How does a binder cover a patch of exposed hydrocarbon while also satisfying the polar groups around it? That is the problem at this site on the ATPase component of an ABC-type antimicrobial peptide transport system from Desulfobulbales, where leucines and methionine lie among histidine, tyrosine and charged side chains. All structures and binding effects here are computed, and only experiments could confirm them.

The target sequence is: MSRNDKQNMLISTRELRHHYPHGSGKIEVLHGVDMDVHHGEFIAVMGASGSGKSTLLHILGCLLRPSSGSYFLNNRDILQLKEKELARLRANTVAHVFQNFHLLPAMTVMENVLLPALYNGMAPEQAGENARRAIDQVGLDKRMMHKPAELSGGEMQRVTIARALAMQPELILADEPTGNLDHSSTLEVLSLFQEINKQGCTVIMVTHDRDVAKLARSTRYMIDGYLE

The starting design, a helical minibinder of 87 residues, is: SKKDLRDFLLLLVKKTVKYIKENPEEADSLTDEIVVVLGIAEPTEEGVKRLEKELKKAFKKVIKGEFKEGKESKELAELIFDLIQGN

Here is the predicted structure of the unmutated complex.
Amino acid sequence: MSRNDKQNMLISTRELRHHYPHGSGKIEVLHGVDMDVHHGEFIAVMGASGSGKSTLLHILGCLLRPSSGSYFLNNRDILQLKEKELARLRANTVAHVFQNFHLLPAMTVMENVLLPALYNGMAPEQAGENARRAIDQVGLDKRMMHKPAELSGGEMQRVTIARALAMQPELILADEPTGNLDHSSTLEVLSLFQEINKQGCTVIMVTHDRDVAKLARSTRYMIDGYLE
Amino acid sequence: SKKDLRDFLLLLVKKTVKYIKENPEEADSLTDEIVVVLGIAEPTEEGVKRLEKELKKAFKKVIKGEFKEGKESKELAELIFDLIQGN
Repeated sequence: MSRNDKQNMLISTRELRHHYPHGSGKIEVLHGVDMDVHHGEFIAVMGASGSGKSTLLHILGCLLRPSSGSYFLNNRDILQLKEKELARLRANTVAHVFQNFHLLPAMTVMENVLLPALYNGMAPEQAGENARRAIDQVGLDKRMMHKPAELSGGEMQRVTIARALAMQPELILADEPTGNLDHSSTLEVLSLFQEINKQGCTVIMVTHDRDVAKLARSTRYMIDGYLE
Repeated sequence: SKKDLRDFLLLLVKKTVKYIKENPEEADSLTDEIVVVLGIAEPTEEGVKRLEKELKKAFKKVIKGEFKEGKESKELAELIFDLIQGN
């Protein structure tokens, strides 16, 4: 790997393994994953249910520590970080978009979008400005005071994308982000991810849908815990 | 600032308590959603499990009509704040 490739590298994993407890033993889900991702890439990770896609995404997003191997994010060795250092790196670098939205039903669009920025210590004035800009970017400026129950599935997913954008992340990790959406909403959400990537944000999207994967600039395949 | 996070967490708790009073059957699912959303920044697996436990305890009191909204809302918000700040 050249020196310029390392300077442009966002993610580098080598022999990334993960297992879960199972009875008195273990079930290994990731069997040595090697992956390099540069800033500004748009990558789809395809695979069947149970292939390890979501586990990989949780590790890449620093929500789960790998059992072994190496993982560098922004040239920081994840395995060398203490819990609070990891939390700061996660907060400053990564945002997640989930298939099941995870919107708080008692809170408005604006409040849902604002929460991670305040939670991670962004100044309130900056968090508010970022939240309003993100909501406008996803086309929901007229919905800021609405609650999730007043939104379509496509609109709810746009709120989760705005929530991610408000953090100004270097990396967005999307886990089946269109899996609960109708066709027209799927196209709108995918177009939004393409726009976000064109603006320089790195996107890694886990999906089982080949048509969704075609929108990424490259595709990787996860088969029974191996990434090809 | 830390004061603004405390104020926001109090708002979250107050709105959540009101929501559960109106939708008591959703208390478990709402606990799960809050844990996912707030747990991203929690530094440890034990902290996430404790957040879940304390939310379940508080919401059971809300459903039973035993939750004192002024005092206990502030206590829950401060507990959540302490958990996320690693205290």

Each candidate makes substitutions in the baseline, the best binder so far, and is compared with it.

What does Asp32→Glu do in the binder's second helix? It is predicted to be harmless but no help, so the baseline stays. Neither acid makes lasting contact with the target, which probably explains why the extra methylene matters little.

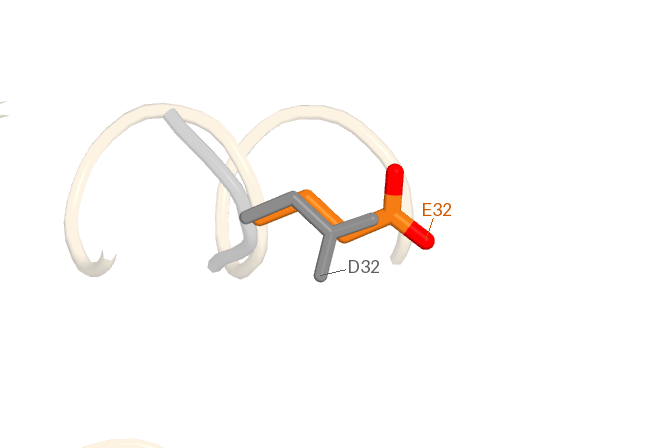
Asp32→Glu, with the old side chain gray and the new one orange; target residues, blue in close-ups, are too distant to appear here. Throughout, dashed lines are the polar contacts of just the one model drawn; some don't hold up in repeat predictions, and the text doesn't count them.

How does the neighboring Glu33→Phe fare? Predicted affinity is far lower, and Glu33 is retained. The glutamate both rests against the target's His102 and hydrogen-bonds to it. Phenylalanine keeps the packing but cannot form that bond, suggesting that this histidine needs a polar partner.

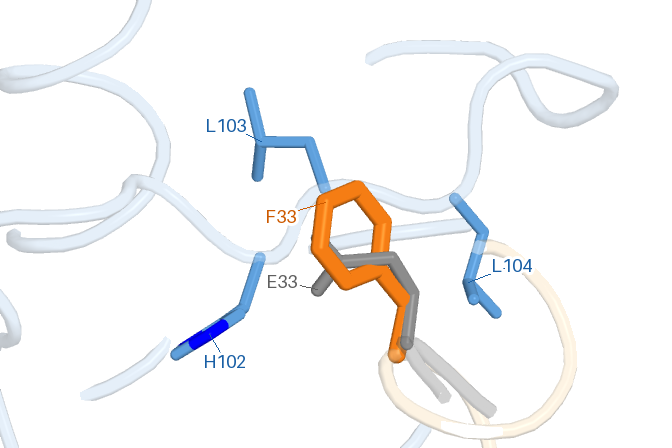
Glu33→Phe beside target His102, Leu103 and Leu104.

What about Pro43→Asn, in the loop after the second helix? Predicted binding is about the same, and proline stays. Where proline only grazes target Glu83, asparagine packs against it and hydrogen-bonds to target Arg90. However, the backbone hydrogen bond from binder Ile40 to that arginine disappears, so gain and loss may cancel.

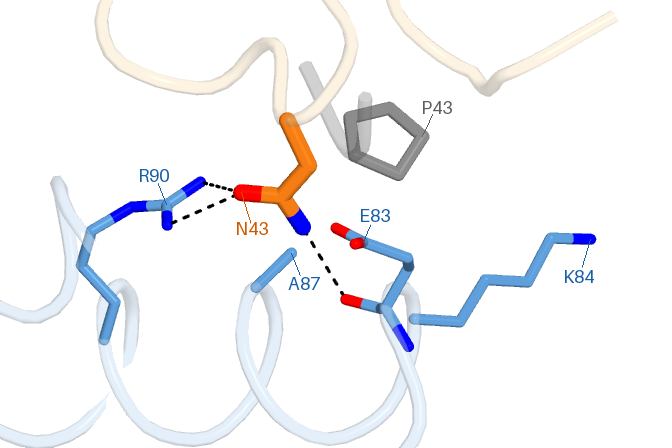
Pro43→Asn with target Glu83, Lys84, Ala87 and Arg90.

What happens when Asp4→Ala in the first helix joins Asp32→Glu and Glu33→Asp? The combination is predicted to improve binding and becomes the baseline. Ala4 touches target Pro124, as aspartate did, and Glu32 now reaches target His102. Asp33 preserves both the packing and the hydrogen bond with that histidine. Elsewhere, binder Leu12 and Lys15 lose packing against target Leu115 and Glu111, respectively. Removing a charge beside a nonpolar proline may help, as may a shorter, less flexible acid at position 33, but neither is tested alone.

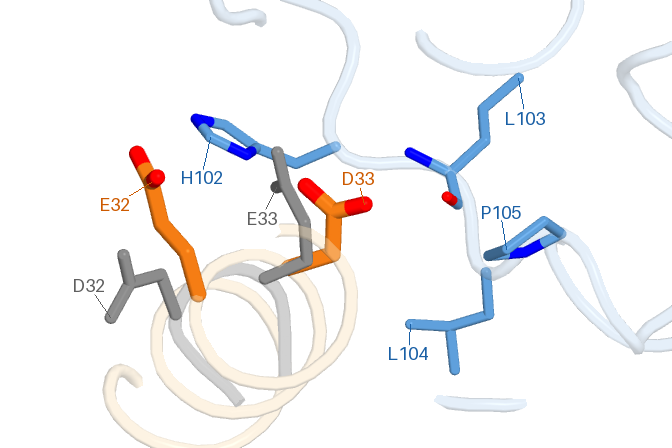
Glu33→Asp and Asp32→Glu near target His102, Leu103, Leu104 and Pro105.

How do Lys15→Met in the first helix and Glu32→Tyr in the second compare? This candidate is predicted to bind more weakly and is set aside. Tyr32 still meets target His102. Met15 keeps contact with target Met107, which binder Leu11 now also touches, but gives up contact with target Ala106 and the salt bridge to Glu111. The missing charge pair is the likeliest cost, although the two substitutions are not separated.

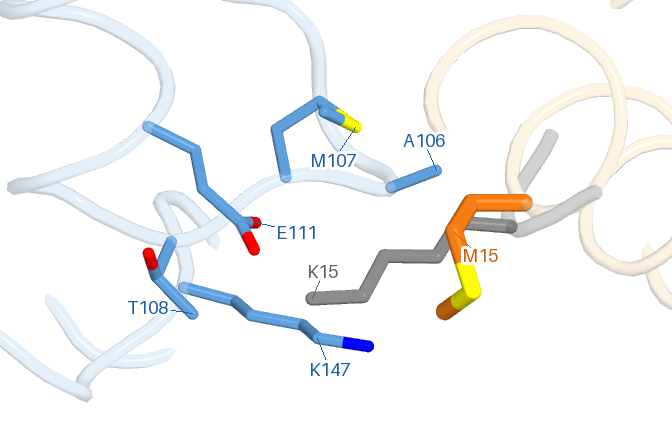
Lys15→Met among target Ala106, Met107, Thr108 and Glu111.

What follows from shortening two second-helix side chains with Leu30→Val and Glu32→Asp? The pair is computed to be favorable and is carried forward. Valine sits against target Pro105 just as leucine did, while Asp32 withdraws from target His102. Binder Ile84 also loses contact with target Tyr119. These contacts do not explain the gain.

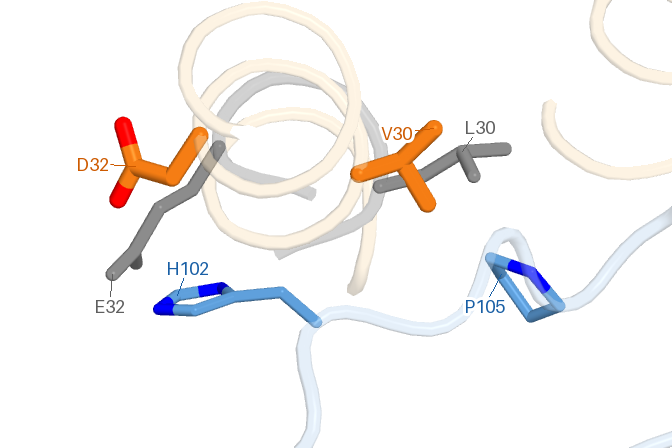
Leu30→Val and Glu32→Asp with target His102 and Pro105.

What is the effect of Ser1→Leu at the amino terminus with Leu38→Val in the second helix? Together they are predicted to impair binding, and neither is kept. Leu1 settles against target Ala123, which serine only brushed, and binder Ile84 regains target Tyr119. Val38, however, loses leucine's contacts with target Leu115 and Tyr119. Valine may simply be too short to reach this hydrophobic surface.

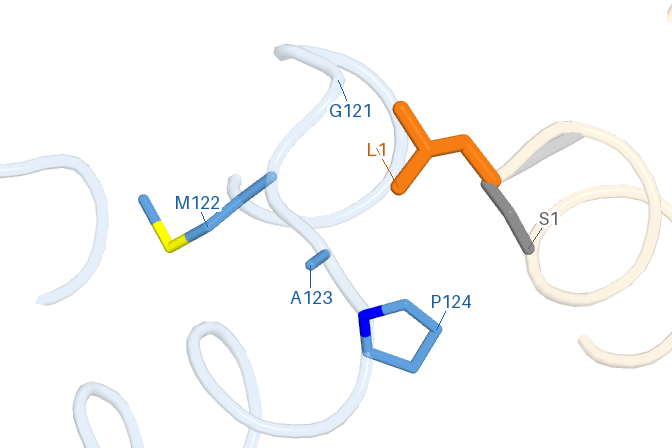
Ser1→Leu beside target Gly121, Met122, Ala123 and Pro124.

How does the binder respond to Leu12→Glu and Lys15→His in the first helix, plus Ile40→Thr in the second? It is predicted to bind far more weakly, so the baseline stands. Glu12 keeps contact with target Met107 and hydrogen-bonds to Tyr119, but leaves Leu104. His15 loses the salt bridge to target Glu111. Thr40 lies against target His96 and Phe98, giving up the packing and backbone hydrogen bond with Arg90.

Other contacts shift too: binder Leu5 and Val37 lose interactions with target Tyr119, binder Glu42 pairs with target Arg88, and binder Glu45 approaches the like-charged target Glu83. Placing a carboxylate on a hydrophobic patch while breaking a nearby salt bridge is plausibly costly, but no single substitution can be blamed.

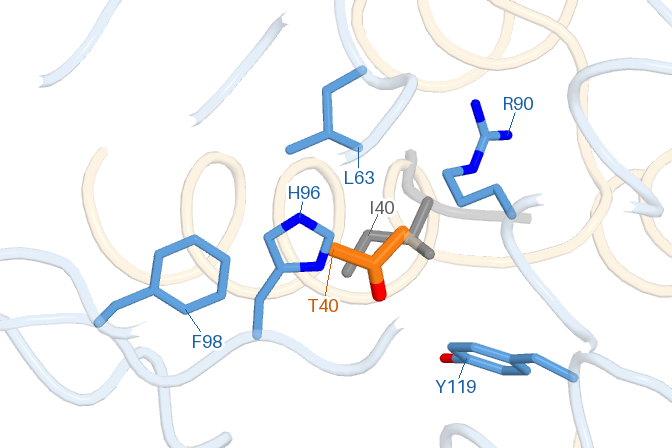
Ile40→Thr with target Leu63, Arg90, His96, Phe98 and Tyr119.

What comes of Phe8→Trp in the first helix and Glu42→Arg in the loop? Predicted affinity is essentially unchanged, as is the baseline. The larger ring keeps target Met107, Glu111, Leu115 and Leu118, trades Leu114 for Leu104, and hydrogen-bonds to the Glu111 backbone. Binder Ser1 and Leu11 gain contacts as well. Perhaps offsetting this, position 42 loses its backbone hydrogen bond to target Arg90, and binder Val37 and Leu38 lose interactions with target Tyr119.

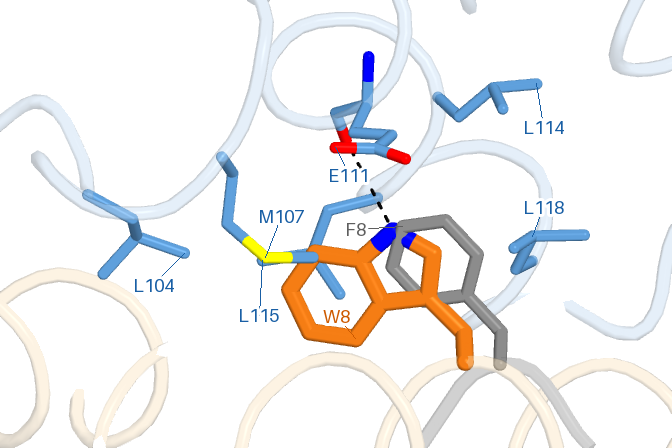
Phe8→Trp among target Leu104, Met107, Glu111, Leu114, Leu115 and Leu118.

What does added bulk do in the second helix, through Gly39→Gln and Ala41→Ile? It is computed to be unfavorable, and the small residues stay. Gln39 reaches target Leu63, whereas glycine only skimmed Arg90, and Ile41 adds target Leu115 to alanine's contact with Tyr119. Yet binder Val37 and Leu38 both lose that leucine, and Val37 loses its backbone hydrogen bond to the tyrosine. The larger side chains may be displacing their neighbors.

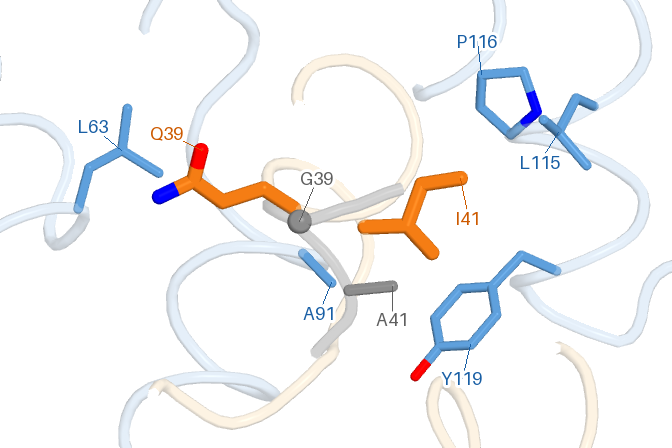
Ala41→Ile and Gly39→Gln near target Leu63, Ala91, Leu115 and Tyr119.

How does the loop substitution Glu42→Ile perform alone? The candidate is predicted to bind more tightly and becomes the baseline. The backbone hydrogen bond to target Arg90 persists, and the gains appear elsewhere: binder Ile40 meets target Ala91, binder Pro43 meets target Ala87, and binder Ser1 forms a backbone hydrogen bond with target Gly121. The effect seems indirect, perhaps because a β-branched residue restricts the loop's shape.

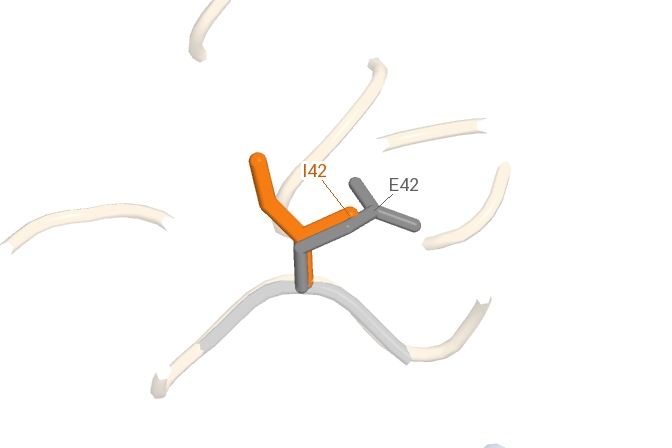
Glu42→Ile, with no target residue near enough to be drawn.

What if Ser1→Leu is paired with Ile40→Met? The result is computed to be neutral and is not adopted. Leu1 exchanges backbone hydrogen bonds with target Gly121 and Met122 for packing against Ala123. Met40 moves from target Arg90, Ala91 and Tyr119 to His96 and Phe98, while binder Pro43 leaves target Glu83. Unlike Thr40 earlier, Met40 retains the backbone bond to target Arg90, which may explain the tolerance. This result also points to Val38 as the likelier liability in the previous Leu1 candidate.

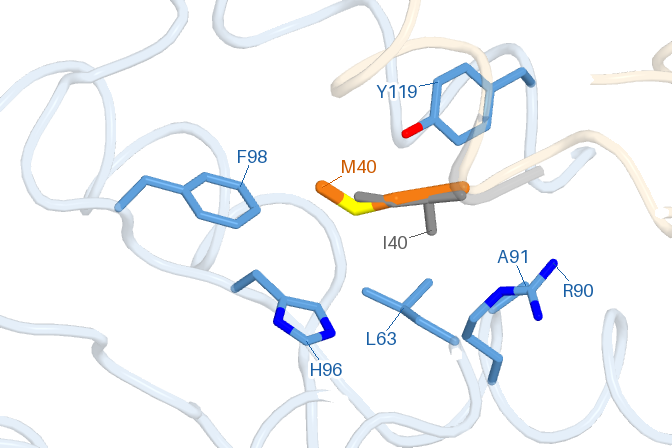
Ile40→Met with target Arg90, Ala91, His96, Phe98 and Tyr119.

Does Leu12→Met in the first helix make a difference? Predicted affinity hardly moves, and leucine remains. Methionine covers the same target residues, Leu104 and Met107, although binder Val37 loses its backbone bond to target Tyr119. Either nonpolar chain appears to suit this spot.

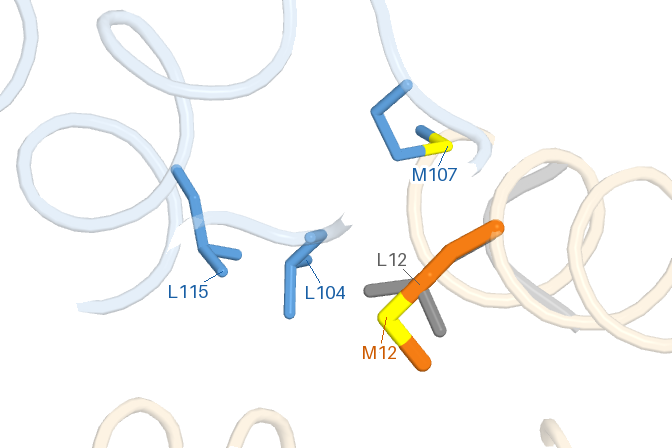
Leu12→Met beside target Leu104, Met107 and Leu115.

How about Leu5→Phe in the first helix with Asp32→Glu and Ala41→Pro in the second? The set is predicted to be harmless, without displacing the baseline. Phe5 retains target Leu118 and Tyr119, Pro41 retains that tyrosine, and Glu32 makes fuller contact with target His102. Binder Val37 again loses its backbone bond. Largely conserved packing probably accounts for the similar outcome.

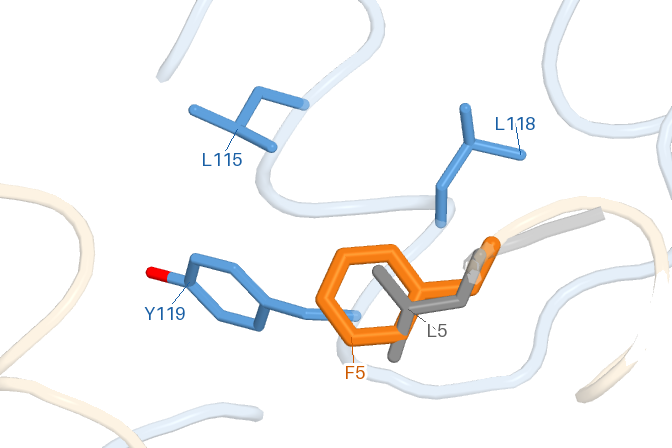
Leu5→Phe with target Leu115, Leu118 and Tyr119.

What do Tyr19→Phe in the first helix and Gln85→Thr in the fourth change? Predicted binding stays level, and the baseline holds. Phe19 rests on target Pro105 and Ala106 as tyrosine did, so the hydroxyl seems dispensable. Binder position 85 keeps its hydrogen bond to target Lys84, presumably because the backbone makes it.

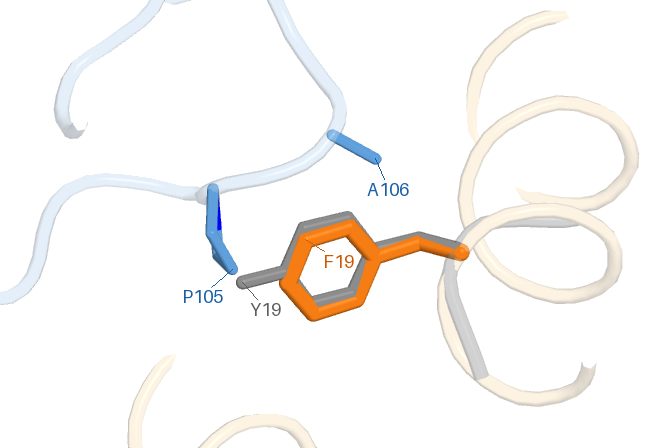
Tyr19→Phe beside target Pro105 and Ala106.

The best design overall carries Asp4→Ala, Leu30→Val, Glu33→Asp and Glu42→Ile, with position 32 back at aspartate. Its predicted affinity is far higher than that of the start, and its interface is modelled with confidence.

Its sequence is: SKKALRDFLLLLVKKTVKYIKENPEEADSVTDDIVVVLGIAIPTEEGVKRLEKELKKAFKKVIKGEFKEGKESKELAELIFDLIQGN

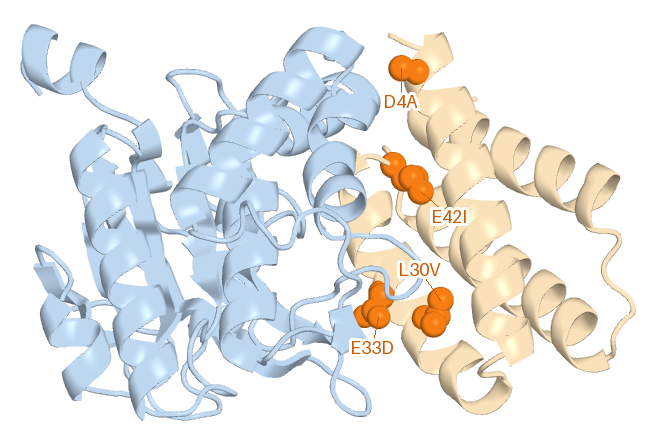
The final complex, with the target pale blue, the binder pale orange and side chains that differ from the start as orange spheres.

For this target, the predictions favor a nonpolar face built from binder Leu5, Phe8, Leu12, Val37 and Leu38, covering target Leu104, Met107, Leu115, Leu118 and Tyr119, with an aromatic ring at binder position 19 over target Pro105. Around that face, they favor an acid at binder position 33 to hydrogen-bond with target His102, lysine at 15 to pair with target Glu111, and backbone hydrogen bonds from 40 and 42 to target Arg90. Isoleucine is preferred to glutamate at 42, and the best combination has small nonpolar residues at 4 and 30.

The clearest thing to avoid is replacing the acid at 33 with a nonpolar ring. Combined substitutions also argue, less directly, against charge at 12, loss of lysine at 15, a shorter chain at 38, threonine at 40, and added bulk at 39 and 41 together.